# Interface edits in a minibinder against deoxyuridine 5'-triphosphate nucleotidohydrolase

Target, deoxyuridine 5'-triphosphate nucleotidohydrolase: MRGFELVKGYDGKLPVIANVGDGGADFYTAERVVLRPGTINNLIPTGVKAYMNDGEVLLLFARSSMAKKYGLRMSNSVAVIDKGFYNNKSNEGHITFLYDNITDKEVIIEKHTRIGQGIFMQFLPIDNIEVLSQERTGGYGSSGNK

Starting binder: DAEMTPDQIDALEEFLARAVADPAEGRRLYDAVLDRAEELRGEGYSSLMDAYLAFRDMAEALGRDDLTSDFRNSLHRR

Modelled complex:
């Protein structure tokens, strides 16, 4: 099973499929967001978390309108949301988008504007590869370094 | 407020020192955030989230969503 749920503390909206048959879901900003001119890594909260099956990943992409209308570029090109992000102890699995405002003008995105998209994908396992975190601690917590 | 964590206090103070040029406005925002955070105790999934919610509510009431965006970005970088 895969899907979206709201996180605590935000007036989020669940993602939507814009057209019947589309694989990607559109995400809304949960708040009015101001992006200062020439700034990078502006965080846009969605108020949403995602659950999924083993062997699945959620990929996040910019919407074309963000670049075309606003001059915004997604900071990390594509965000990878793993199954283990859901309900993590740090932020409940809250999905956020990162945008760079590469223009010389302040950009304002109104609450509940569609600001990005995501698609669930299946991935193939990698054989013969080191896995740095083989187990979760007694509460299945964070991974260690190295 | 005595219930804010050191991390929340550091983040708020650091933000105010960088984002608000007028010390009187900075003091008003700080006091309002402390008052609101106490009202919101336990509403977020963490103490830092409670401080963020308090900041957001205060900034919205003052028409200063730009400050909320700046604060959010500051917390992301910590």
């Amino acid at each position: 099973m895969r899907g979206f749920e709201l996180v605590k503390g935000y007036d989020g909206k669940l993602p939507v499929i814009a057209n019947v048959g589309d694989g990607g879901a559109d995400f809304y900003t949960a708040e009015r967001v101001v992006l200062r001119p020439g700034t990078i890594n502006n965080l846009i909260p969605t108020g949403v978390k995602a659950y999924m099956n083993d062997g699945e990943v959620l990929l996040l992409f910019a919407r074309s309108s963000m670049a075309k209308k606003y001059g915004l570029r997604m900071s990390n090109s594509v965000a990878v949301i793993d199954k283990g992000f859901y309900n993590n102890k740090s932020n409940e699995g809250h999905i956020t988008f990162l945008y760079d405002n590469i223009t010389d003008k302040e950009v304002i995105i109104e609450k509940h504007t569609r600001i990005g998209q995501g698609i669930f994908m299946q991935f193939l396992p990698i054989d013969n590869i080191e896995v740095l975190s083989q187990e979760r601690t007694g509460g299945y917590g964070s991974s260690g370094n190295k | 407020d005595a219930e804010m964590t050191p991390d929340q206090i550091d983040a708020l103070e650091e933000f105010l020192a960088r984002a608000v040029a007028d010390p009187a406005e900075g003091r008003r925002l700080y006091d309002a955030v402390l008052d609101r955070a106490e009202e919101l105790r336990g509403e977020g999934y963490s103490s830092l989230m409670d401080a963020y919610l308090a900041f957001r509510d205060m900034a919205e009431a003052l028409g200063r969503d730009d400050l909320t965006s700046d604060f959010r970005n500051s917390l992301h970088r910590r």

All structures and effects on binding described here were computed, not measured.

## Ser69→Ala + Arg72→Glu

Both edits lay in binder helix 4. Ser69 had touched target Val34 and hydrogen-bonded to its backbone. Arg72 had formed a salt bridge with target Glu31, hydrogen-bonded to the Leu43 backbone and lain against Leu43 and Pro45.

The pair was computed to be strongly unfavorable, and the starting binder remained the working design. No reliable binding mode emerged. Placing a carboxylate near target Glu31 probably turned attraction into repulsion, although the lost serine hydroxyl may also have mattered.

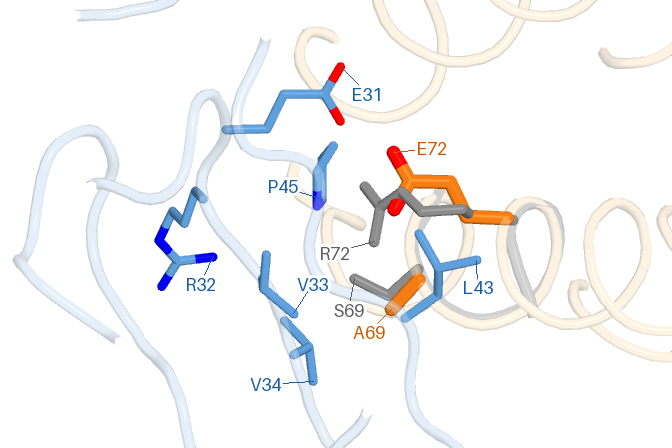
Arg72→Glu and Ser69→Ala overlaid on the earlier pose, with old side chains gray, new ones orange and target residues, including Glu31, Val34 and Leu43, blue. The close-ups each come from a single predicted structure, whose polar contacts are dashed; some don't hold up in repeat predictions, and the text doesn't count them.

## Glu43→Pro + Arg72→Met

Binder loop residue Glu43 had only grazed target Lys8, whereas Arg72 had paired with target Glu31. This design was predicted to bind much more weakly and was dropped. Its placement was uncertain. Methionine can mimic arginine's aliphatic stem but not its charged tip, a plausible cause, though proline may also have distorted the loop.

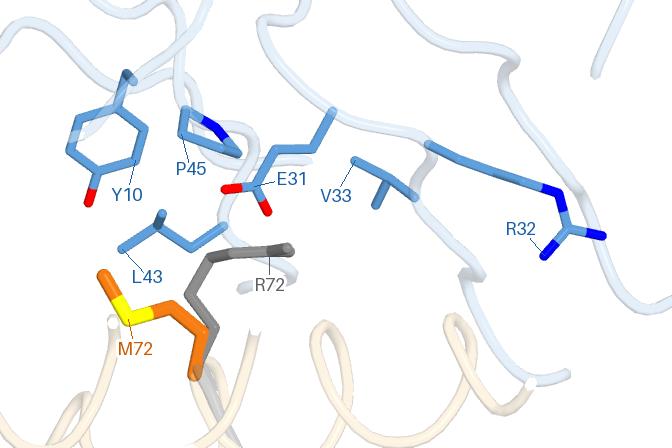
Arg72→Met beside target Glu31, Leu43 and Pro45.

## Asp50→Ile + His76→Phe

Asp50, in binder helix 3, had no persistent target contact; His76, in helix 4, had rested against target Leu43 and Leu98. The edits were computed to be favorable, and both entered the working design.

Phe76 touched only Leu43, and Ile50 still had no steady partner. Binder Glu43 and Ser46 gained backbone-mediated hydrogen bonds with target Lys8 and Ser90, respectively, and Tyr45 reached target Gly9. Binder Arg56 lost its packing against target Glu31, while Asp66 lost its contact with target Val34 and its salt bridge to Arg36. A nonpolar ring may suit the leucine surface better than histidine, but neither edit was tested alone.

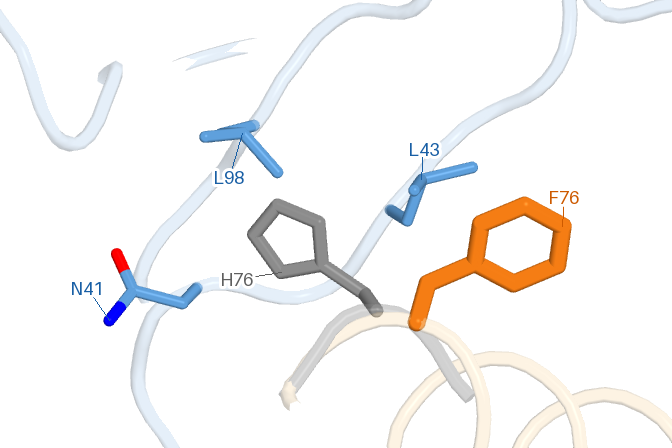
His76→Phe near target Asn41, Leu43 and Leu98.

## Ser46→Leu + Arg72→Leu

In the binder loop, Ser46 had touched target Ser90 and hydrogen-bonded to its backbone. Binder Arg72 had spanned target Glu31, Leu43 and Pro45. With leucine at both sites, the binder was predicted to bind far more weakly, and neither edit was kept. The complex could not be modelled reliably, perhaps because leucine supplies none of the polar bonds those side chains had made.

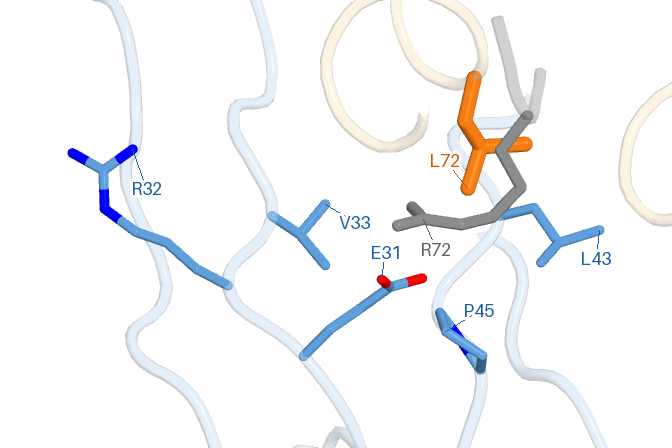
Arg72→Leu with target Glu31, Leu43 and Pro45.

## Tyr45→Phe + Ser69→Ile

The ring of binder Tyr45 had covered target Lys8 and Gly9, and Ser69 had bonded to the backbone of target Val34. This combination was computed to be highly unfavorable and was set aside. It had no well-defined position on the target. Because phenylalanine preserves the ring, the bulkier, nonpolar isoleucine beside the target strand seemed the likelier cause.

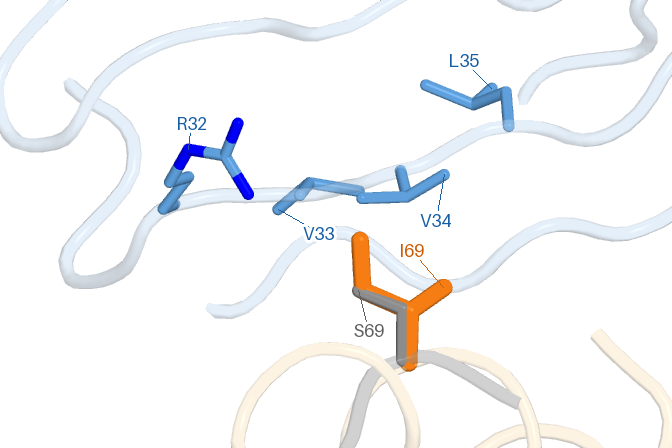
Ser69→Ile superimposed on the earlier pose, beside target Val33, Val34 and Leu35.

## Asp10→Glu + Tyr45→Phe

Binder Asp10, in helix 1, had made no lasting target contact, while Tyr45 had lain over target Lys8 and Gly9. The resulting binder was predicted to bind more tightly and became the working design.

Phe45 retained both contacts and Glu10 acquired none, so the contacts did not explain the gain. The tyrosine hydroxyl appeared dispensable, which further implicated Ile69 in the preceding design.

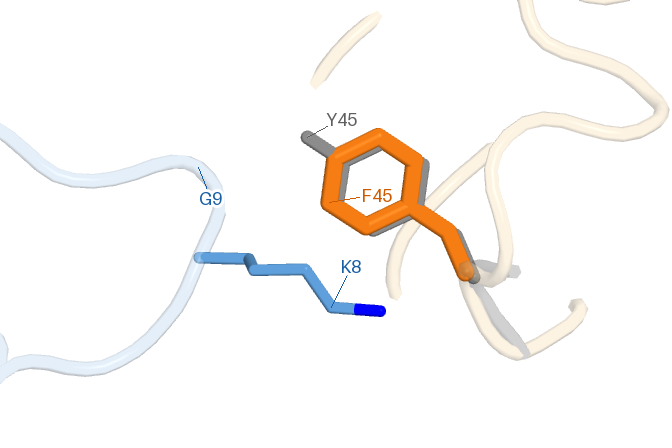
Tyr45→Phe against target Lys8 and Gly9.

## Ser69→Val

This single edit removed the binder hydroxyl that had bonded to the backbone of target Val34. It was computed to be strongly unfavorable, so Ser69 stayed. No dependable pose was obtained. In this sequence background, valine apparently gave up the hydrogen bond without finding compensating packing.

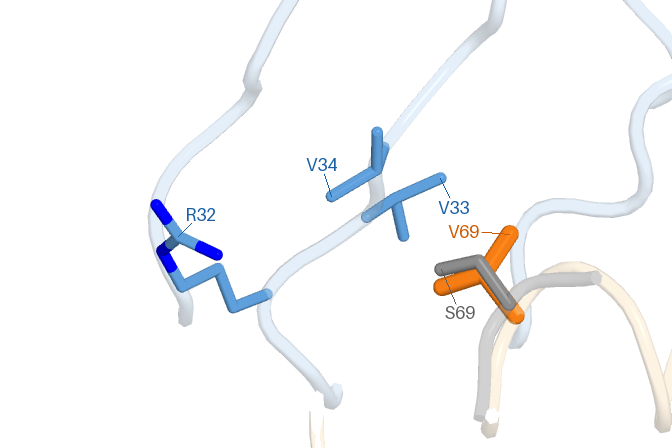
Ser69→Val placed on the earlier pose, with target Arg32, Val33 and Val34.

## Met49→Leu + Asp66→Glu

Met49, in binder helix 3, had contacted target Tyr10, and Asp66, in helix 4, had shared a backbone hydrogen bond with target Arg36. Predicted binding was essentially unchanged, and the edits were not adopted.

Both interactions survived, as might be expected of conservative replacements. Binder Arg77 gained a hydrogen bond to the backbone of target Asn41, possibly offsetting the one lost between binder Ser46 and target Ser90.

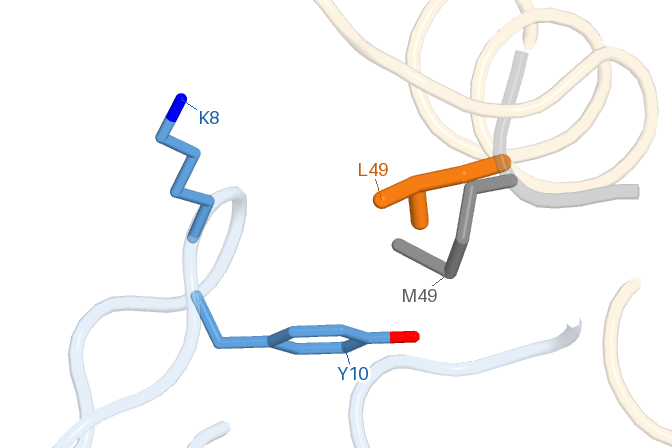
Met49→Leu near target Lys8 and Tyr10.

## Arg72→Tyr + Phe76→Trp

Binder Arg72 and Phe76, a helical turn apart, had both touched target Leu43, with the arginine also engaging Glu31 and Pro45. The design was predicted to bind much more weakly and was discarded. Its contacts could not be assigned with confidence. Tyrosine cannot replace the salt bridge, and the two large rings may also have crowded each other.

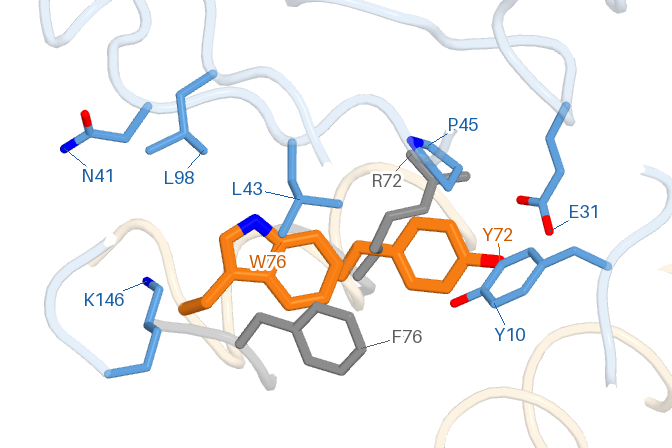
Arg72→Tyr and Phe76→Trp overlaid on the earlier pose, near target Glu31, Leu43, Pro45 and Leu98.

## Phe45→Trp + Ser69→Leu

Both edits enlarged binder side chains: Phe45 had packed against target Lys8 and Gly9, and Ser69 had hydrogen-bonded to target Val34. Together they were computed to be very unfavorable, leaving the working design unchanged. No credible binding mode was found. The lost serine bond may again have gone uncompensated, and the effect of tryptophan could not be separated from it.

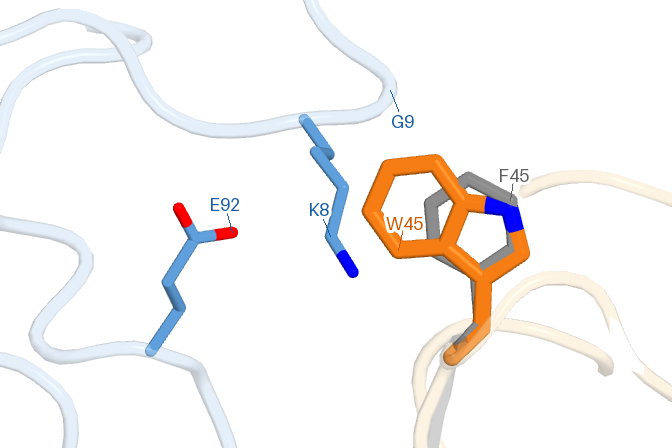
Phe45→Trp mapped onto the earlier pose, with target Lys8, Gly9 and Glu92.

## Phe45→Gln

A flexible polar side chain replaced the binder ring lying over target Lys8 and Gly9. The design was predicted to bind far more weakly, and Phe45 was retained. Gln45 only brushed those residues. Glycine leaves the target backbone exposed, and a flat ring probably covers such a surface better than glutamine can.

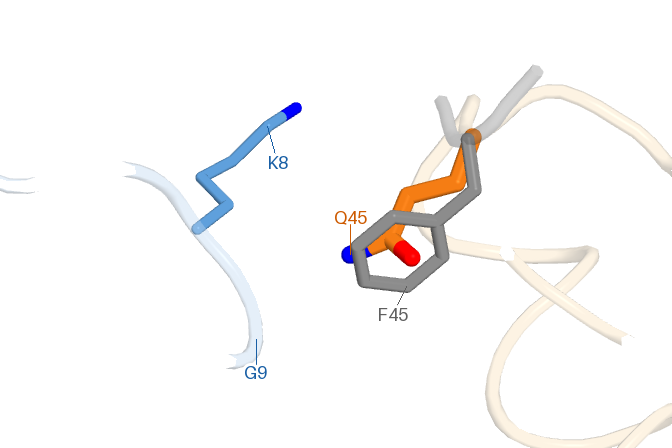
Phe45→Gln beside target Lys8 and Gly9.

## Tyr52→Met

Tyr52, in binder helix 3, had packed against target Tyr10 and Glu31 and hydrogen-bonded to the latter. Methionine was computed to be favorable and was carried forward.

Met52 itself made only marginal contact with Tyr10, but binder Met49, Leu53 and Arg56 gained packing against target Asn91, Tyr10 and Glu31, respectively. Removing the rigid ring may have let the helix settle more closely, outweighing the lost hydrogen bond.

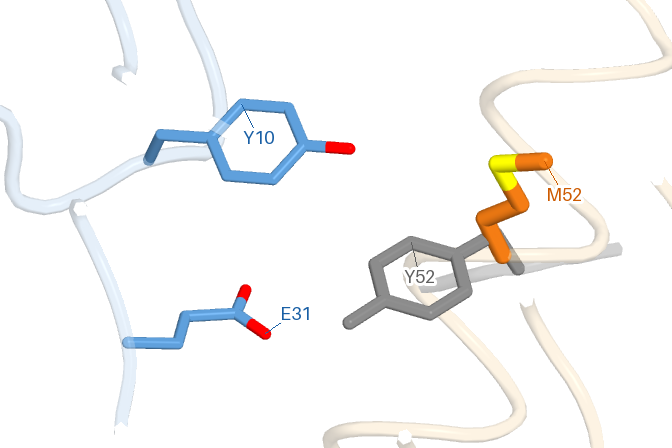
Tyr52→Met with target Tyr10 and Glu31.

## Met52→Tyr + Arg72→Pro

Binder Met52, which had skimmed target Tyr10, reverted to tyrosine, while proline replaced the arginine paired with target Glu31. Predicted to bind much more weakly, this design was not retained. Its orientation on the target was unresolved. The reversion presumably surrendered the previous gain, while proline removed the salt bridge and probably disrupted helix 4.

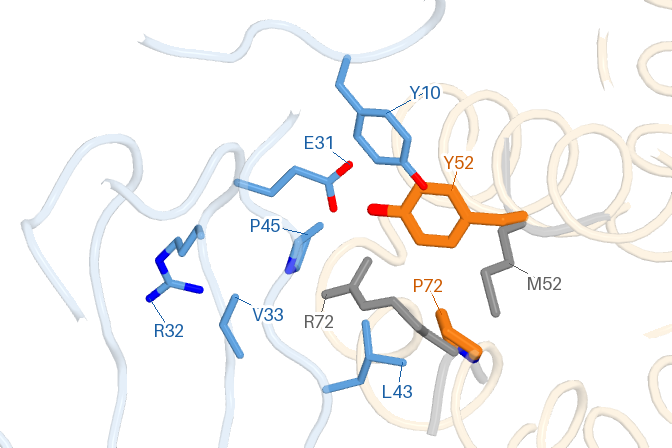
Arg72→Pro and Met52→Tyr superimposed on the earlier pose, near target Tyr10, Glu31, Leu43 and Pro45.

## Met52→Glu + Ser69→Val

Binder Met52 had scarcely reached target Tyr10, and Ser69 had still held the backbone of target Val34. The pair was computed to be favorable, and both edits joined the working design.

Glu52 hydrogen-bonded to target Tyr10, and Val69 nestled against target Val33, Leu35 and Asn42. Binder Asp65 gained a salt bridge with target Arg32, while binder Met49 and Asp66 gained packing against target Glu92 and Val34, respectively. Binder Arg72 lost its hydrogen bond to target Leu43, and Phe76 lost a contact it had by then made with target Leu98.

Valine had been computed to be strongly unfavorable alongside Tyr52, so its effect appeared to depend on binder position 52. A slightly different seating of the helices may have brought it within reach of nonpolar partners.

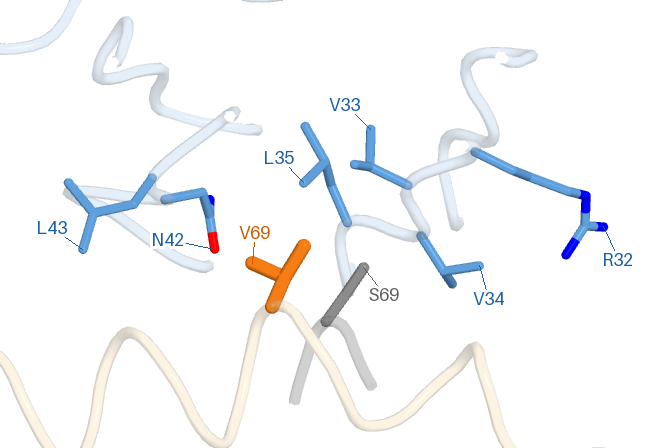
Ser69→Val among target Val33, Val34, Leu35 and Asn42.

## Phe45→Leu

Binder Phe45, still resting on target Lys8 and Gly9, was exchanged for an aliphatic residue. The edit was computed to be strongly unfavorable and was rejected. Leu45 made only glancing contact with Lys8, and binder Glu43 lost its backbone hydrogen bond to that residue. Hydrophobicity alone thus seemed insufficient; the flat ring may also help hold the two loops together.

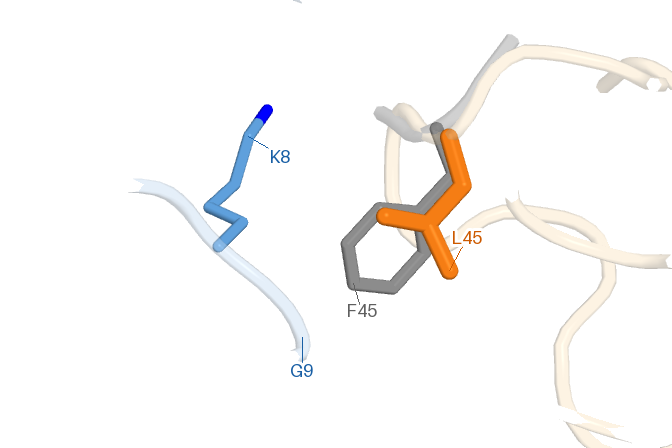
Phe45→Leu near target Lys8 and Gly9.

## Val69→Met

A longer, unbranched side chain replaced binder Val69, which had contacted target Val33, Leu35 and Asn42. This design was predicted to bind far more weakly, so valine stayed. Met69 kept target Val33 and Asn42 but exchanged Leu35 for Leu43 and Ile44, and binder Asp66 lost its packing against target Val34. The extra length probably disturbed the fit of helix 4 despite reaching new partners.

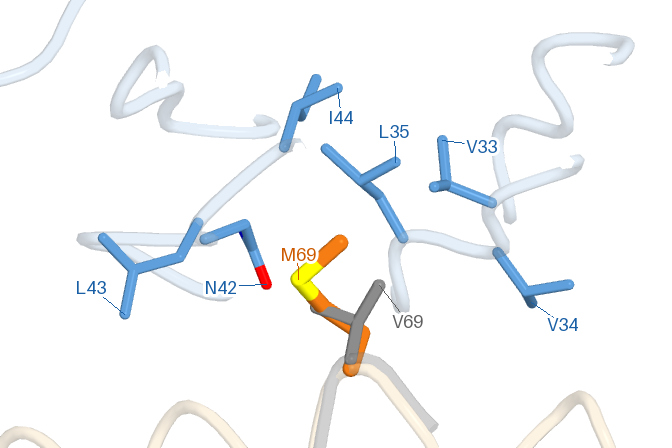
Val69→Met with target Val33, Leu35, Asn42, Leu43 and Ile44.

## Asp10→Glu + Tyr45→Phe + Asp50→Ile + Tyr52→Glu + Ser69→Val + His76→Phe

The best design overall carried these edits. It was predicted to bind much more tightly than the starting binder, with a confidently modelled interface.

Final sequence: DAEMTPDQIEALEEFLARAVADPAEGRRLYDAVLDRAEELRGEGFSSLMIAELAFRDMAEALGRDDLTVDFRNSLFRR

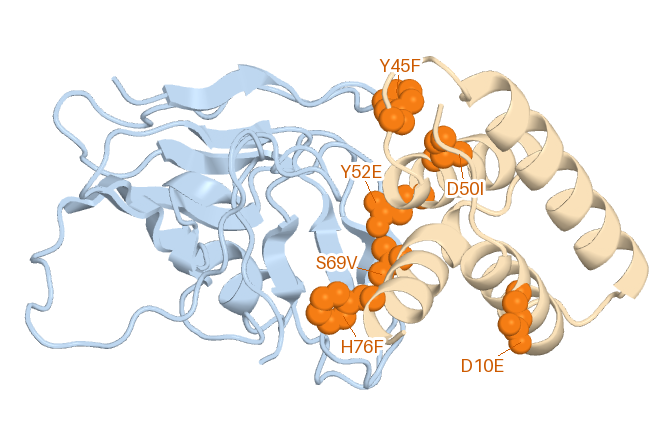
The whole final complex, with the target pale blue, the binder pale orange and side chains that differ from the start as orange spheres.

The predictions favored a binder whose loop and helix 3 covered the target loops around Gly9 and Ser90. This called for a flat ring such as phenylalanine at binder position 45, supported by hydrogen bonds from Glu43 and Ser46 and nonpolar packing from positions 49 and 53. At binder position 52, methionine was preferred to tyrosine, and glutamate together with Val69 did better still.

Along helix 4, the predictions favored Arg72, which joined binder Arg56 in pairing with target Glu31. Binder Asp65, Asp66 and Asp70 complemented target Arg32 and Arg36, while binder Asn73 bonded to target Asn42 and Leu43. Binder Phe76, adopted together with Ile50, covered target Leu43. Binder position 69 suited a compact residue: serine for a backbone hydrogen bond, or valine when accompanied by Glu52.

The predictions argued against glutamine or leucine at binder position 45 and anything larger than valine at 69. Every design lacking Arg72 was also predicted to bind far more weakly, although each carried a second edit.